# Shaping a nanobody against a CENP-V/GFA domain-containing protein

The target is a CENP-V/GFA domain-containing protein from Alphaproteobacteria.

Target sequence: MTDTGKIEGGCQCGAVRYEIASAPERISVCHCRDCQKSAGAPMVAWAMIPADDFRVSAGEARSVNSSGDSFRYFCGNCGTGLYYTNETYLPGIVDVQLMTLDTPEAFPPGAQVQTAEQAGWVTHLAAIPAFTRYPGAD

Starting nanobody (numbered sequentially; residues are the binder's unless marked as the target's): QVQLVESGGGMVQPGGSLRLSCAASGFTVSDNIMSWVRRAPGKGPEWVSTIYPDGDDINYADSVKGRFTISRDNAKNTLYLQMNSLKPEDTALYYCAAEVKEDWRLHWGQGTQVTVSS

Modelled complex:
């Protein structure tokens, strides 16, 4: 992975870009309430990266201290959440929001965490009607 | 100890075929999410195909649908990628990747080079 290029990602508007020097160590989906509220979504997929392998390559992410040693980084222009640090529980790690990678499909999640706080309806998504586009659009 | 060893790469002319193999040890291929990912020179990783455990859901990138087939041989603990109708755009280093449930980690092999040129 390291000899032909870098893994890259960024925010929706392009103002903040980052590079990752090696494949993520782990990919997980987090269902905790903090992730739900921070992203406005039922869950967030995270790619776990050693901090030495991560750098912001364009622009500057804004941060908020959400609790204790937890910091969440986002684009100040478009609001896209980008990455997370916590030196108490994740020393030397940057947790990158998977879906902000340019090629997120290369890194499917292998585990789910914090399912104790999972929205109950999430486990039933396969049983409700699904449409390839919007209903009636074919 | 988890290991993934790719083989079967090489040089072929456009329209040719290759079959890549990924020999796995330290975990069971059929029980885990297995993927092929490729990286062309100067580009980021591009997902090719994934096979899921139990139920054998298989997904392909649009760029390879109809030409590539992912499969596995459980007796040999080996993942395969059959690549037909190869194009110069398929030139890349091809990696086997596993998300091994026992240790929760994403594992990658060292890759096998595929070069498609006249």
């Amino acid at each position: 992975m390291t000899d032909t290029g870098k893994i890259e990602g960024g925010c929706q508007c392009g103002a903040v870009r980052y590079e990752i020097a090696s494949a993520p160590e782990r990919i997980s989906v987090c269902h905790c309430r903090d992730c739900q509220k921070s992203a406005g979504a039922p869950m967030v997929a995270w790619a776990m990266i050693p901090a030495d392998d991560f750098r912001v390559s364009a622009g500057e992410a804004r941060s908020v201290n959400s609790s204790g040693d937890s910091f969440r980084y986002f684009c100040g222009n478009c609001g896209t959440g980008l990455y997370y640090t916590n030196e108490t529980y994740l020393p030397g790690i940057v947790d990158v929001q998977l879906m902000t990678l340019d090629t997120p499909e290369a890194f499917p999640p292998g585990a789910q965490v914090q399912t104790a706080e999972q929205a109950g309806w999430v486990t039933h998504l396969a049983a409700i009607p699904a449409f390839t586009r919007y209903p009636g659009a074919d | 100890q988890v290991q993934l060893v790719e083989s079967g790469g090489g040089m072929v002319q456009p329209g040719g075929s290759l079959r890549l193999s990924c020999a796995a040890s330290g975990f069971t291929v059929s029980d885990n999410i297995m993927s092929w990912v490729r990286r062309a020179p100067g580009k980021g990783p591009e997902w090719v195909s994934t096979i899921y455990p139990d139920g054998d859901d298989i997904n392909y990138a649009d760029s390879v649908k109809g030409r590539f087939t992912i499969s596995r041989d459980n007796a040999k603990n080996t993942l395969y990628l059959q690549m037909n109708s190869l194009k110069p755009e398929d030139t890349a280093l091809y990696y086997c990747a596993a998300e091994v449930k026992e240790d929760w980690r994403l594992h990658w092999g060292q890759g096998t080079q595929v070069t498609v040129s006249s």

Every structure and binding outcome here is a computed prediction, not a measurement.

## The CDR3 loop

Problem 1. The starting design, our first reference, has no reliable placement on the target, so its contacts are unknown. Does arginine in place of Leu106, in CDR3, compromise recognition?

Solution. Yes, predicted recognition is compromised, and leucine stays. The variant cannot be placed reliably either, so no contact explains the loss.

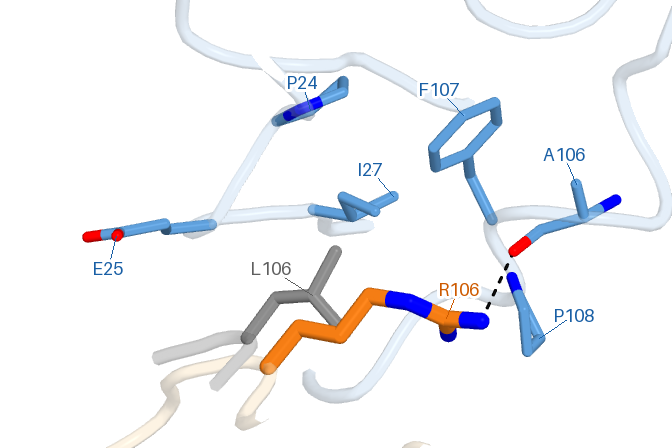
Arginine (orange) in place of Leu106 (gray), with target residues in blue, including Glu25, Ile27 and Phe107. In every panel, a dashed line is a polar contact in that particular model; the discussion ignores those that don't recur across predictions.

Problem 2. Would you expect lysine in place of the same Leu106 to destabilise the complex?

Solution. Yes, the modelled complex is likely destabilised, and the reference stands. Placement remains uncertain, but the arginine and lysine results together suggest that this position disfavors positive charge.

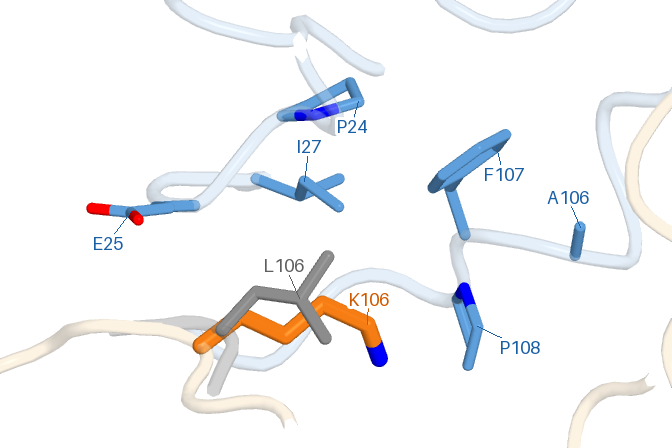
Lysine in place of Leu106, with target Glu25, Ile27 and Phe107.

Problem 3. Rate tyrosine in place of Glu99, another CDR3 residue with unknown contacts: helps, hurts, or neutral?

Solution. It helps predicted binding and becomes the reference. The nanobody now has a defined position, with Tyr99 hydrogen-bonding to the backbone of target Ile27 and lying against target Ile27, Pro109 and Gly110. An aromatic ring probably suits this uncharged patch better than a carboxylate, which is costly to remove from water.

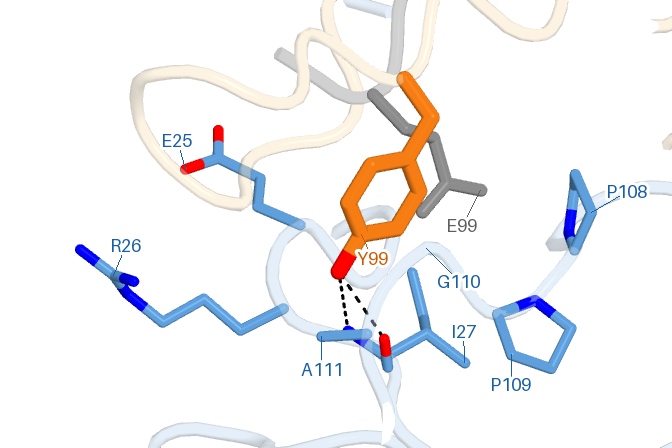
Tyrosine in place of Glu99, with target Ile27, Pro109 and Gly110.

Problem 4. Arg105 forms a salt bridge with target Glu25 and rests against the like-charged target Arg26. Leu106 shares a backbone hydrogen bond with target Glu25 and touches target Glu25, Ile27 and Phe107. What is the expected outcome of histidine in place of Arg105 with methionine in place of Leu106?

Solution. Predicted binding is probably unchanged, and neither is kept. His105 touches both charged neighbours without the salt bridge. Met106 keeps the backbone bond and trades target Ile27 for target Pro108, so another nonpolar side chain seems acceptable here.

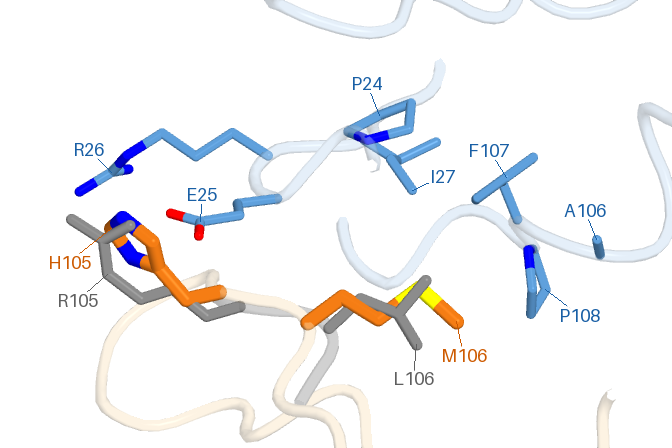
Histidine in place of Arg105 and methionine in place of Leu106, with target Glu25, Arg26 and Phe107.

## Across the binding loops

Problem 5. Asn32, in CDR1, has no steady contact with the target. How does histidine in place of Asn32 look for binding?

Solution. Unremarkable, with predicted binding about the same, so asparagine stays. Histidine finds no lasting partner either, which probably explains the indifference.

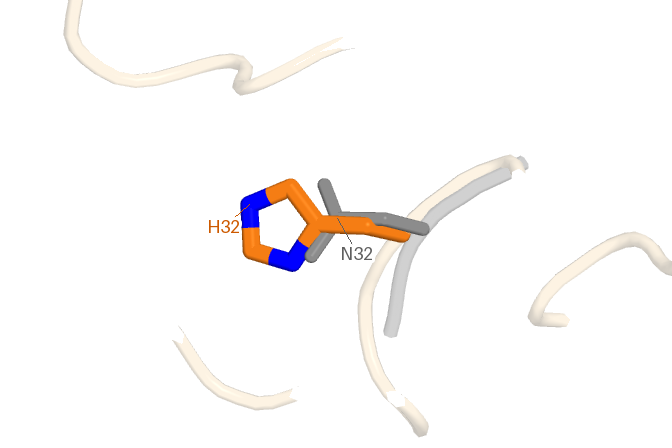
Histidine in place of Asn32, with no target residue near enough to draw.

Problem 6. Ser35, in CDR1, just grazes target Pro108. Does aspartate in place of Ser35 render the binder less effective?

Solution. Yes, it is predicted to be far less effective, and serine stays. The nanobody loses its defined placement, plausibly because a charge beside the nonpolar proline ring has nothing to pair with.

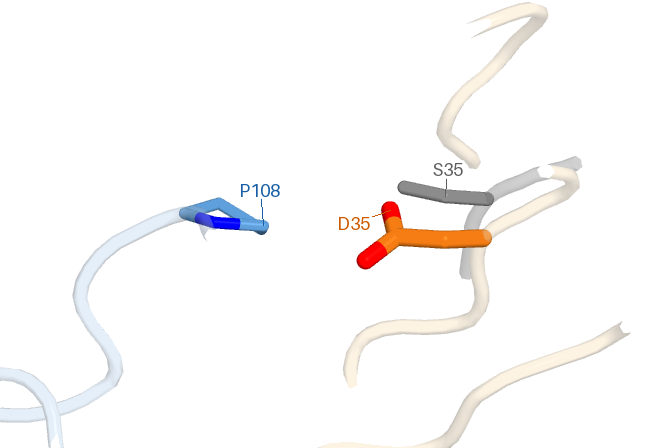
Aspartate in place of Ser35, with target Pro108.

Problem 7. In CDR3, Trp104 rests on target Ala111, and Leu106 on target Glu25, Ile27 and Phe107. Does glutamate in place of Trp104, with lysine in place of Leu106, compromise recognition?

Solution. Yes, predicted recognition is severely compromised, and both are discarded. No reliable complex emerges. Exchanging hydrophobic side chains for charged ones probably removes useful packing, though this step cannot divide the blame.

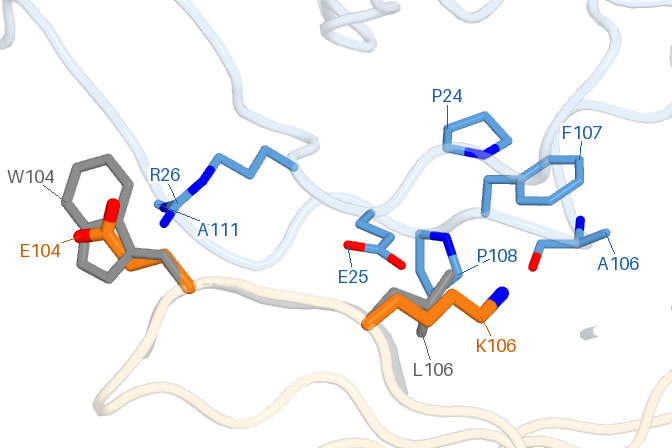
Glutamate in place of Trp104 and lysine in place of Leu106, overlaid on the reference pose, with target Glu25, Phe107 and Ala111.

Problem 8. Neither Met34 in CDR1 nor Pro53 in CDR2 consistently touches the target. Would you expect alanine in place of Met34, with glycine in place of Pro53, to destabilise the complex?

Solution. No, the modelled complex is likely stabilised, and both join the reference. Neither new residue engages the target, but Tyr99 leaves target Ile27 and hydrogen-bonds to the backbone of target Pro108 and Gly110, while Leu106 releases target Phe107. The smaller residues may let the loops settle differently, an indirect effect that could come from either.

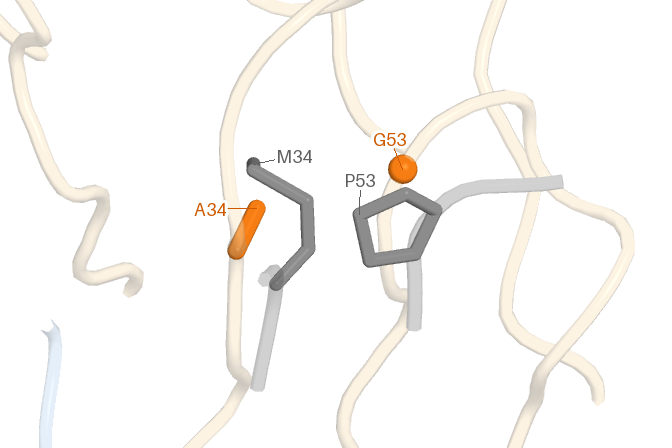
Alanine in place of Met34 and glycine in place of Pro53, with no target residue near enough to draw.

## CDR3 and the target loops it faces

Problem 9. Arg105 still pairs with target Glu25 while lying against target Arg26. Rate glutamate in place of Arg105: helps, hurts, or neutral?

Solution. Neutral in the prediction, so arginine stays. Glu105 forms a salt bridge with target Arg26 but sits near the negative target Glu25. Because the target offers opposite charges side by side, attraction and repulsion probably just swap partners.

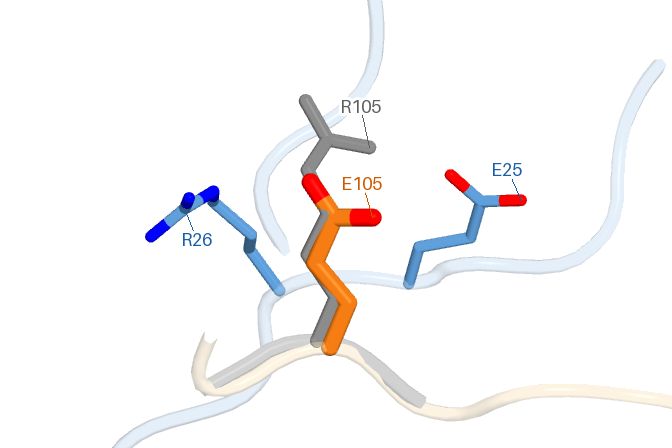
Glutamate in place of Arg105, with target Glu25 and Arg26.

Problem 10. Tyr99 covers target Pro108, Pro109 and Gly110 and bonds to that stretch of backbone, while Leu106 touches target Glu25 and Ile27. What is the expected outcome of leucine in place of Tyr99 with tyrosine in place of Leu106?

Solution. Binding is predicted to be greatly diminished, and the reference stands. Leu99 touches only target Gly110. Tyr106 keeps the backbone bond to target Glu25 and bonds to the backbone of target Pro108, but the nanobody shifts, losing framework contacts with target Met1 and Thr4. Losing the ring and hydroxyl of Tyr99 is a plausible cause, although it is not isolated here.

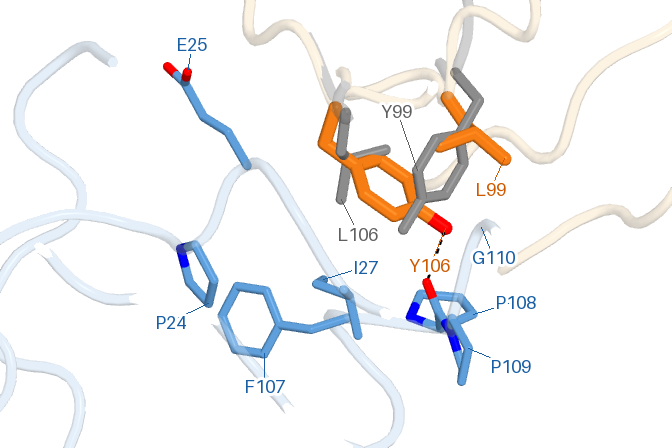
Leucine in place of Tyr99 and tyrosine in place of Leu106, with target Glu25, Pro108 and Gly110.

Problem 11. Ala34 has no regular target partner, and Tyr99 lies along target Pro108 to Gly110. How does methionine in place of Ala34, with glutamate in place of Tyr99, look for binding?

Solution. Poor; predicted binding deteriorates sharply, and neither reversion is kept. Met34 makes no steady contact, while Glu99 touches only target Gly110 and lacks the tyrosine's hydrogen bonds. The contacts again point to position 99, though position 34 may contribute.

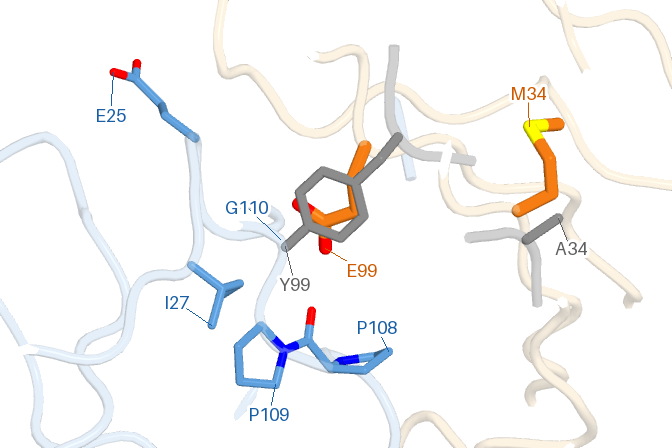
Methionine in place of Ala34 and glutamate in place of Tyr99, with target Pro108, Pro109 and Gly110.

Problem 12. In this reference, Trp104 only brushes target Glu25. Does tyrosine in place of Trp104 render the binder less effective?

Solution. Yes, it is predicted to be less effective, so tryptophan stays. Tyr104 makes glancing contact with target Glu25, Arg26 and Ala111, and Leu106 regains target Phe107. These contacts do not explain the loss; perhaps the larger ring supports the shape of CDR3.

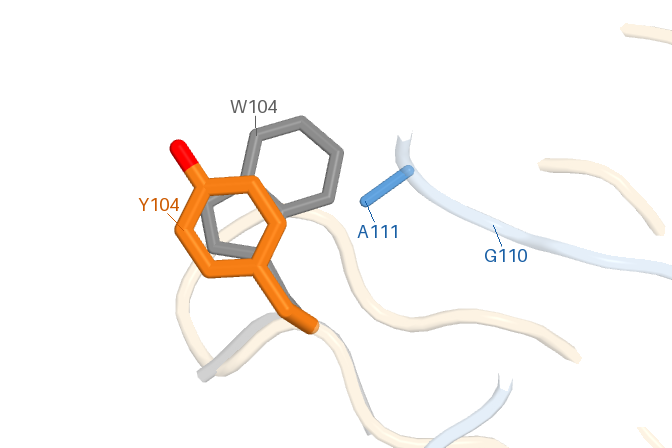
Tyrosine in place of Trp104, with target Gly110 and Ala111.

## CDR1 and CDR3 around the target's prolines

Problem 13. Asn32 still lacks a steady partner, but the reference now carries Ala34 and Gly53. Does histidine in place of Asn32 compromise recognition?

Solution. No, predicted recognition improves, and histidine is kept. His32 rests on target Gly110 and hydrogen-bonds to its backbone, while framework Arg39 trades a bond to target Thr4 for a salt bridge with target Asp3. This replacement is neutral in step 5, so the changes from step 8 probably bring the ring within reach.

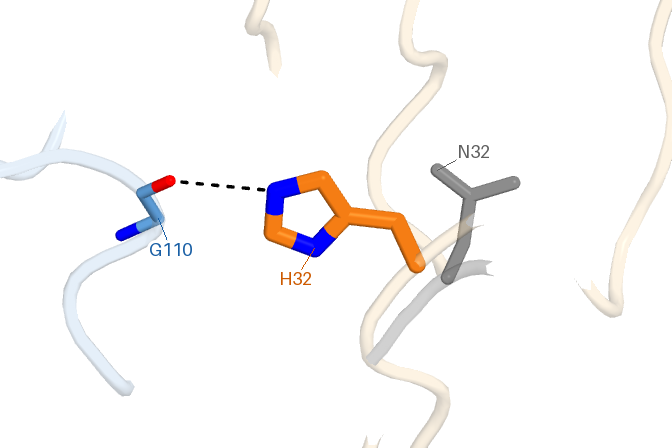
Histidine in place of Asn32, with target Gly110.

Problem 14. Ile33, in CDR1, skims target Pro108 and Pro109, and Arg105 meets target Glu25 and Arg26. Would you expect valine in place of Ile33, with lysine in place of Arg105, to destabilise the complex?

Solution. Yes, the modelled complex is likely destabilised, and both are dropped. Val33 sits against target Pro108 and Lys105 keeps the salt bridge, but His32 loses target Gly110. That loss may matter, though neither conservative replacement can be singled out.

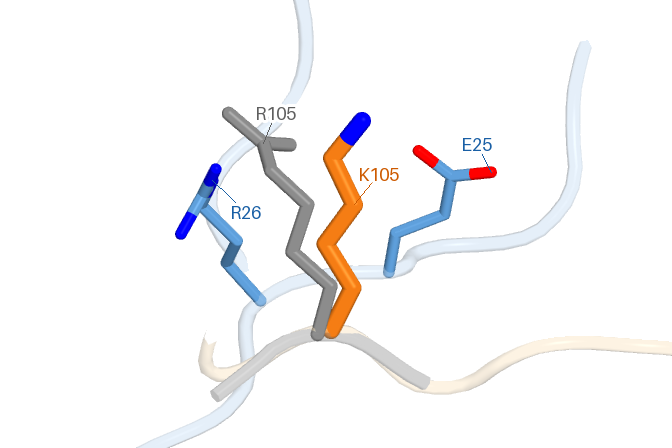
Lysine in place of Arg105, with target Glu25 and Arg26.

Problem 15. Ser35 scarcely reaches target Pro108, and Val100, in CDR3, has no lasting contact. Rate phenylalanine in place of Ser35 with serine in place of Val100: helps, hurts, or neutral?

Solution. The pair helps predicted binding and enters the reference. Phe35 and Ile33 both press against target Pro108, while Ser100 finds no steady partner. His32 lets go of target Gly110, Arg39 moves from target Asp3 to the backbone of target Gly5, and the Asp103 backbone bonds to target Arg26. Aromatic packing on proline is a plausible gain and fits the result with aspartate, but Ser100 may share the credit.

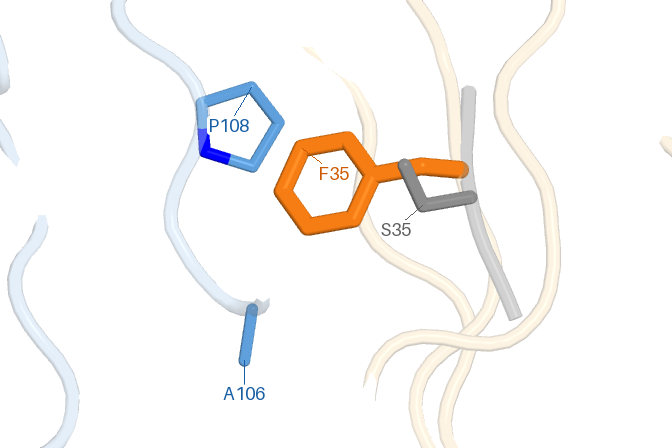
Phenylalanine in place of Ser35, with target Ala106 and Pro108.

Problem 16. Phe35 meets target Pro108, and Trp104 now leans on target Arg26 and Ala111. What is the expected outcome of serine in place of Phe35 with phenylalanine in place of Trp104?

Solution. Predicted binding is probably diminished, and the reference stands. Ser35 only grazes target Pro108, and Phe104 hardly reaches target Glu25. Both smaller side chains give up packing, so either could be responsible.

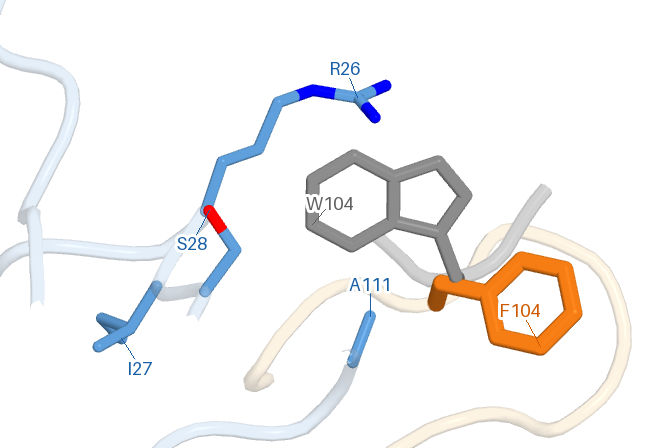
Phenylalanine in place of Trp104, with target Arg26, Ser28 and Ala111.

Problem 17. Asp54, in CDR2, has no consistent contact, while Leu106 touches target Glu25 and Ile27. How does glutamate in place of Asp54, with tyrosine in place of Leu106, look for binding?

Solution. Unremarkable, with predicted binding about unchanged, and neither is kept. Glu54 gains no partner. Tyr106 retains leucine's contacts, reaches target Pro109 and Gly110, and bonds to the backbone of target Pro108. However, Tyr99 loses its hydrogen bonds and its contact with target Pro109. The tyrosines seem to compete for one patch, cancelling any gain.

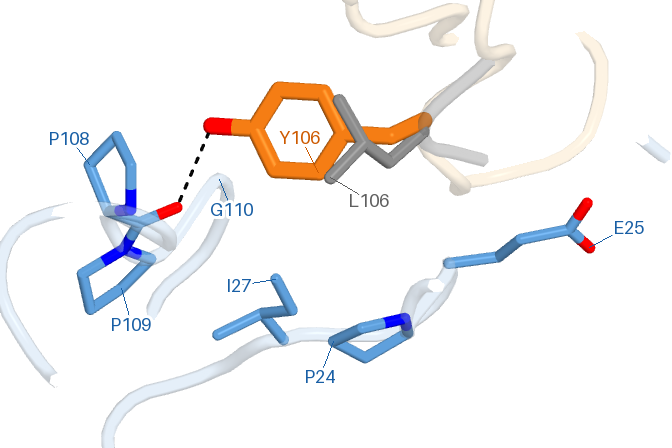
Tyrosine in place of Leu106, with target Glu25, Ile27 and Pro108 to Gly110.

Problem 18. Ile33 rests on target Pro108, and Leu106 on target Glu25 and Ile27. Does tyrosine in place of Ile33, with arginine in place of Leu106, render the binder less effective?

Solution. Yes, it is predicted to be far less effective, and both are rejected. The nanobody no longer has a dependable placement. This fits the earlier losses with positive charge at position 106, though Tyr33 might also crowd the interface.

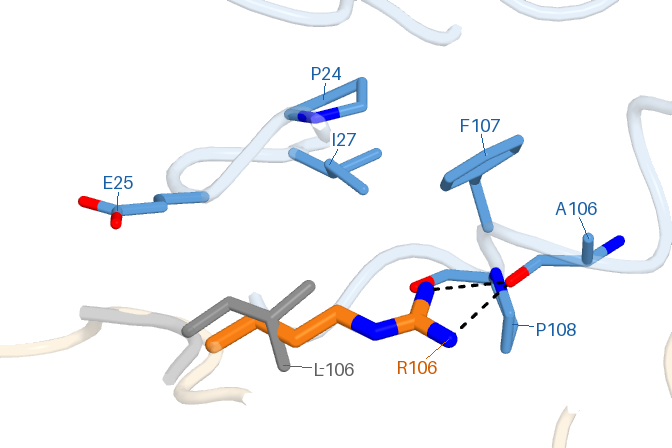
Arginine in place of Leu106, with target Glu25, Ile27 and Phe107.

## The whole interface

The best design comes from step 15 and is predicted to bind far better than the start, with a confidently modelled interface. It carries the new residues His32, Ala34, Phe35, Gly53, Tyr99 and Ser100.

Final sequence: QVQLVESGGGMVQPGGSLRLSCAASGFTVSDHIAFWVRRAPGKGPEWVSTIYGDGDDINYADSVKGRFTISRDNAKNTLYLQMNSLKPEDTALYYCAAYSKEDWRLHWGQGTQVTVSS

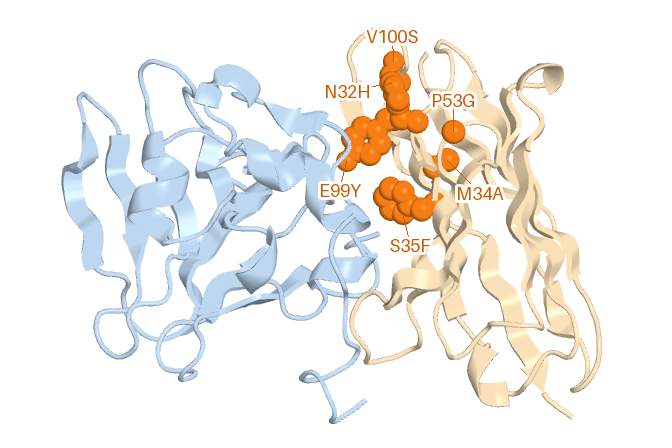
The final complex, with the target pale blue, the binder pale orange and side chains that differ from the start as orange spheres.

The predictions favor covering target Pro108 to Gly110 with aromatic and nonpolar side chains: Ile33 and Phe35 against the first proline, and Tyr99 adding hydrogen bonds to the backbone. Small residues at positions 34 and 53, introduced together, seem to help indirectly. The benefit of His32 depends on its surroundings, and its contact does not persist in the final complex.

Along target Glu25 to Ile27, they favor tryptophan at 104 and an uncharged, hydrophobic residue such as leucine at 106, whose backbone pairs with target Glu25. Position 105 tolerates either charge. The unchanged framework completes the modelled interface, with Val37, Pro45 and Trp47 around target Glu105 to Phe107, and Arg39, Tyr95 and Trp108 reaching the target's N-terminal residues.

The predictions argue against negative charge at binder positions 35 and 99, positive charge at 106, and smaller side chains at 104.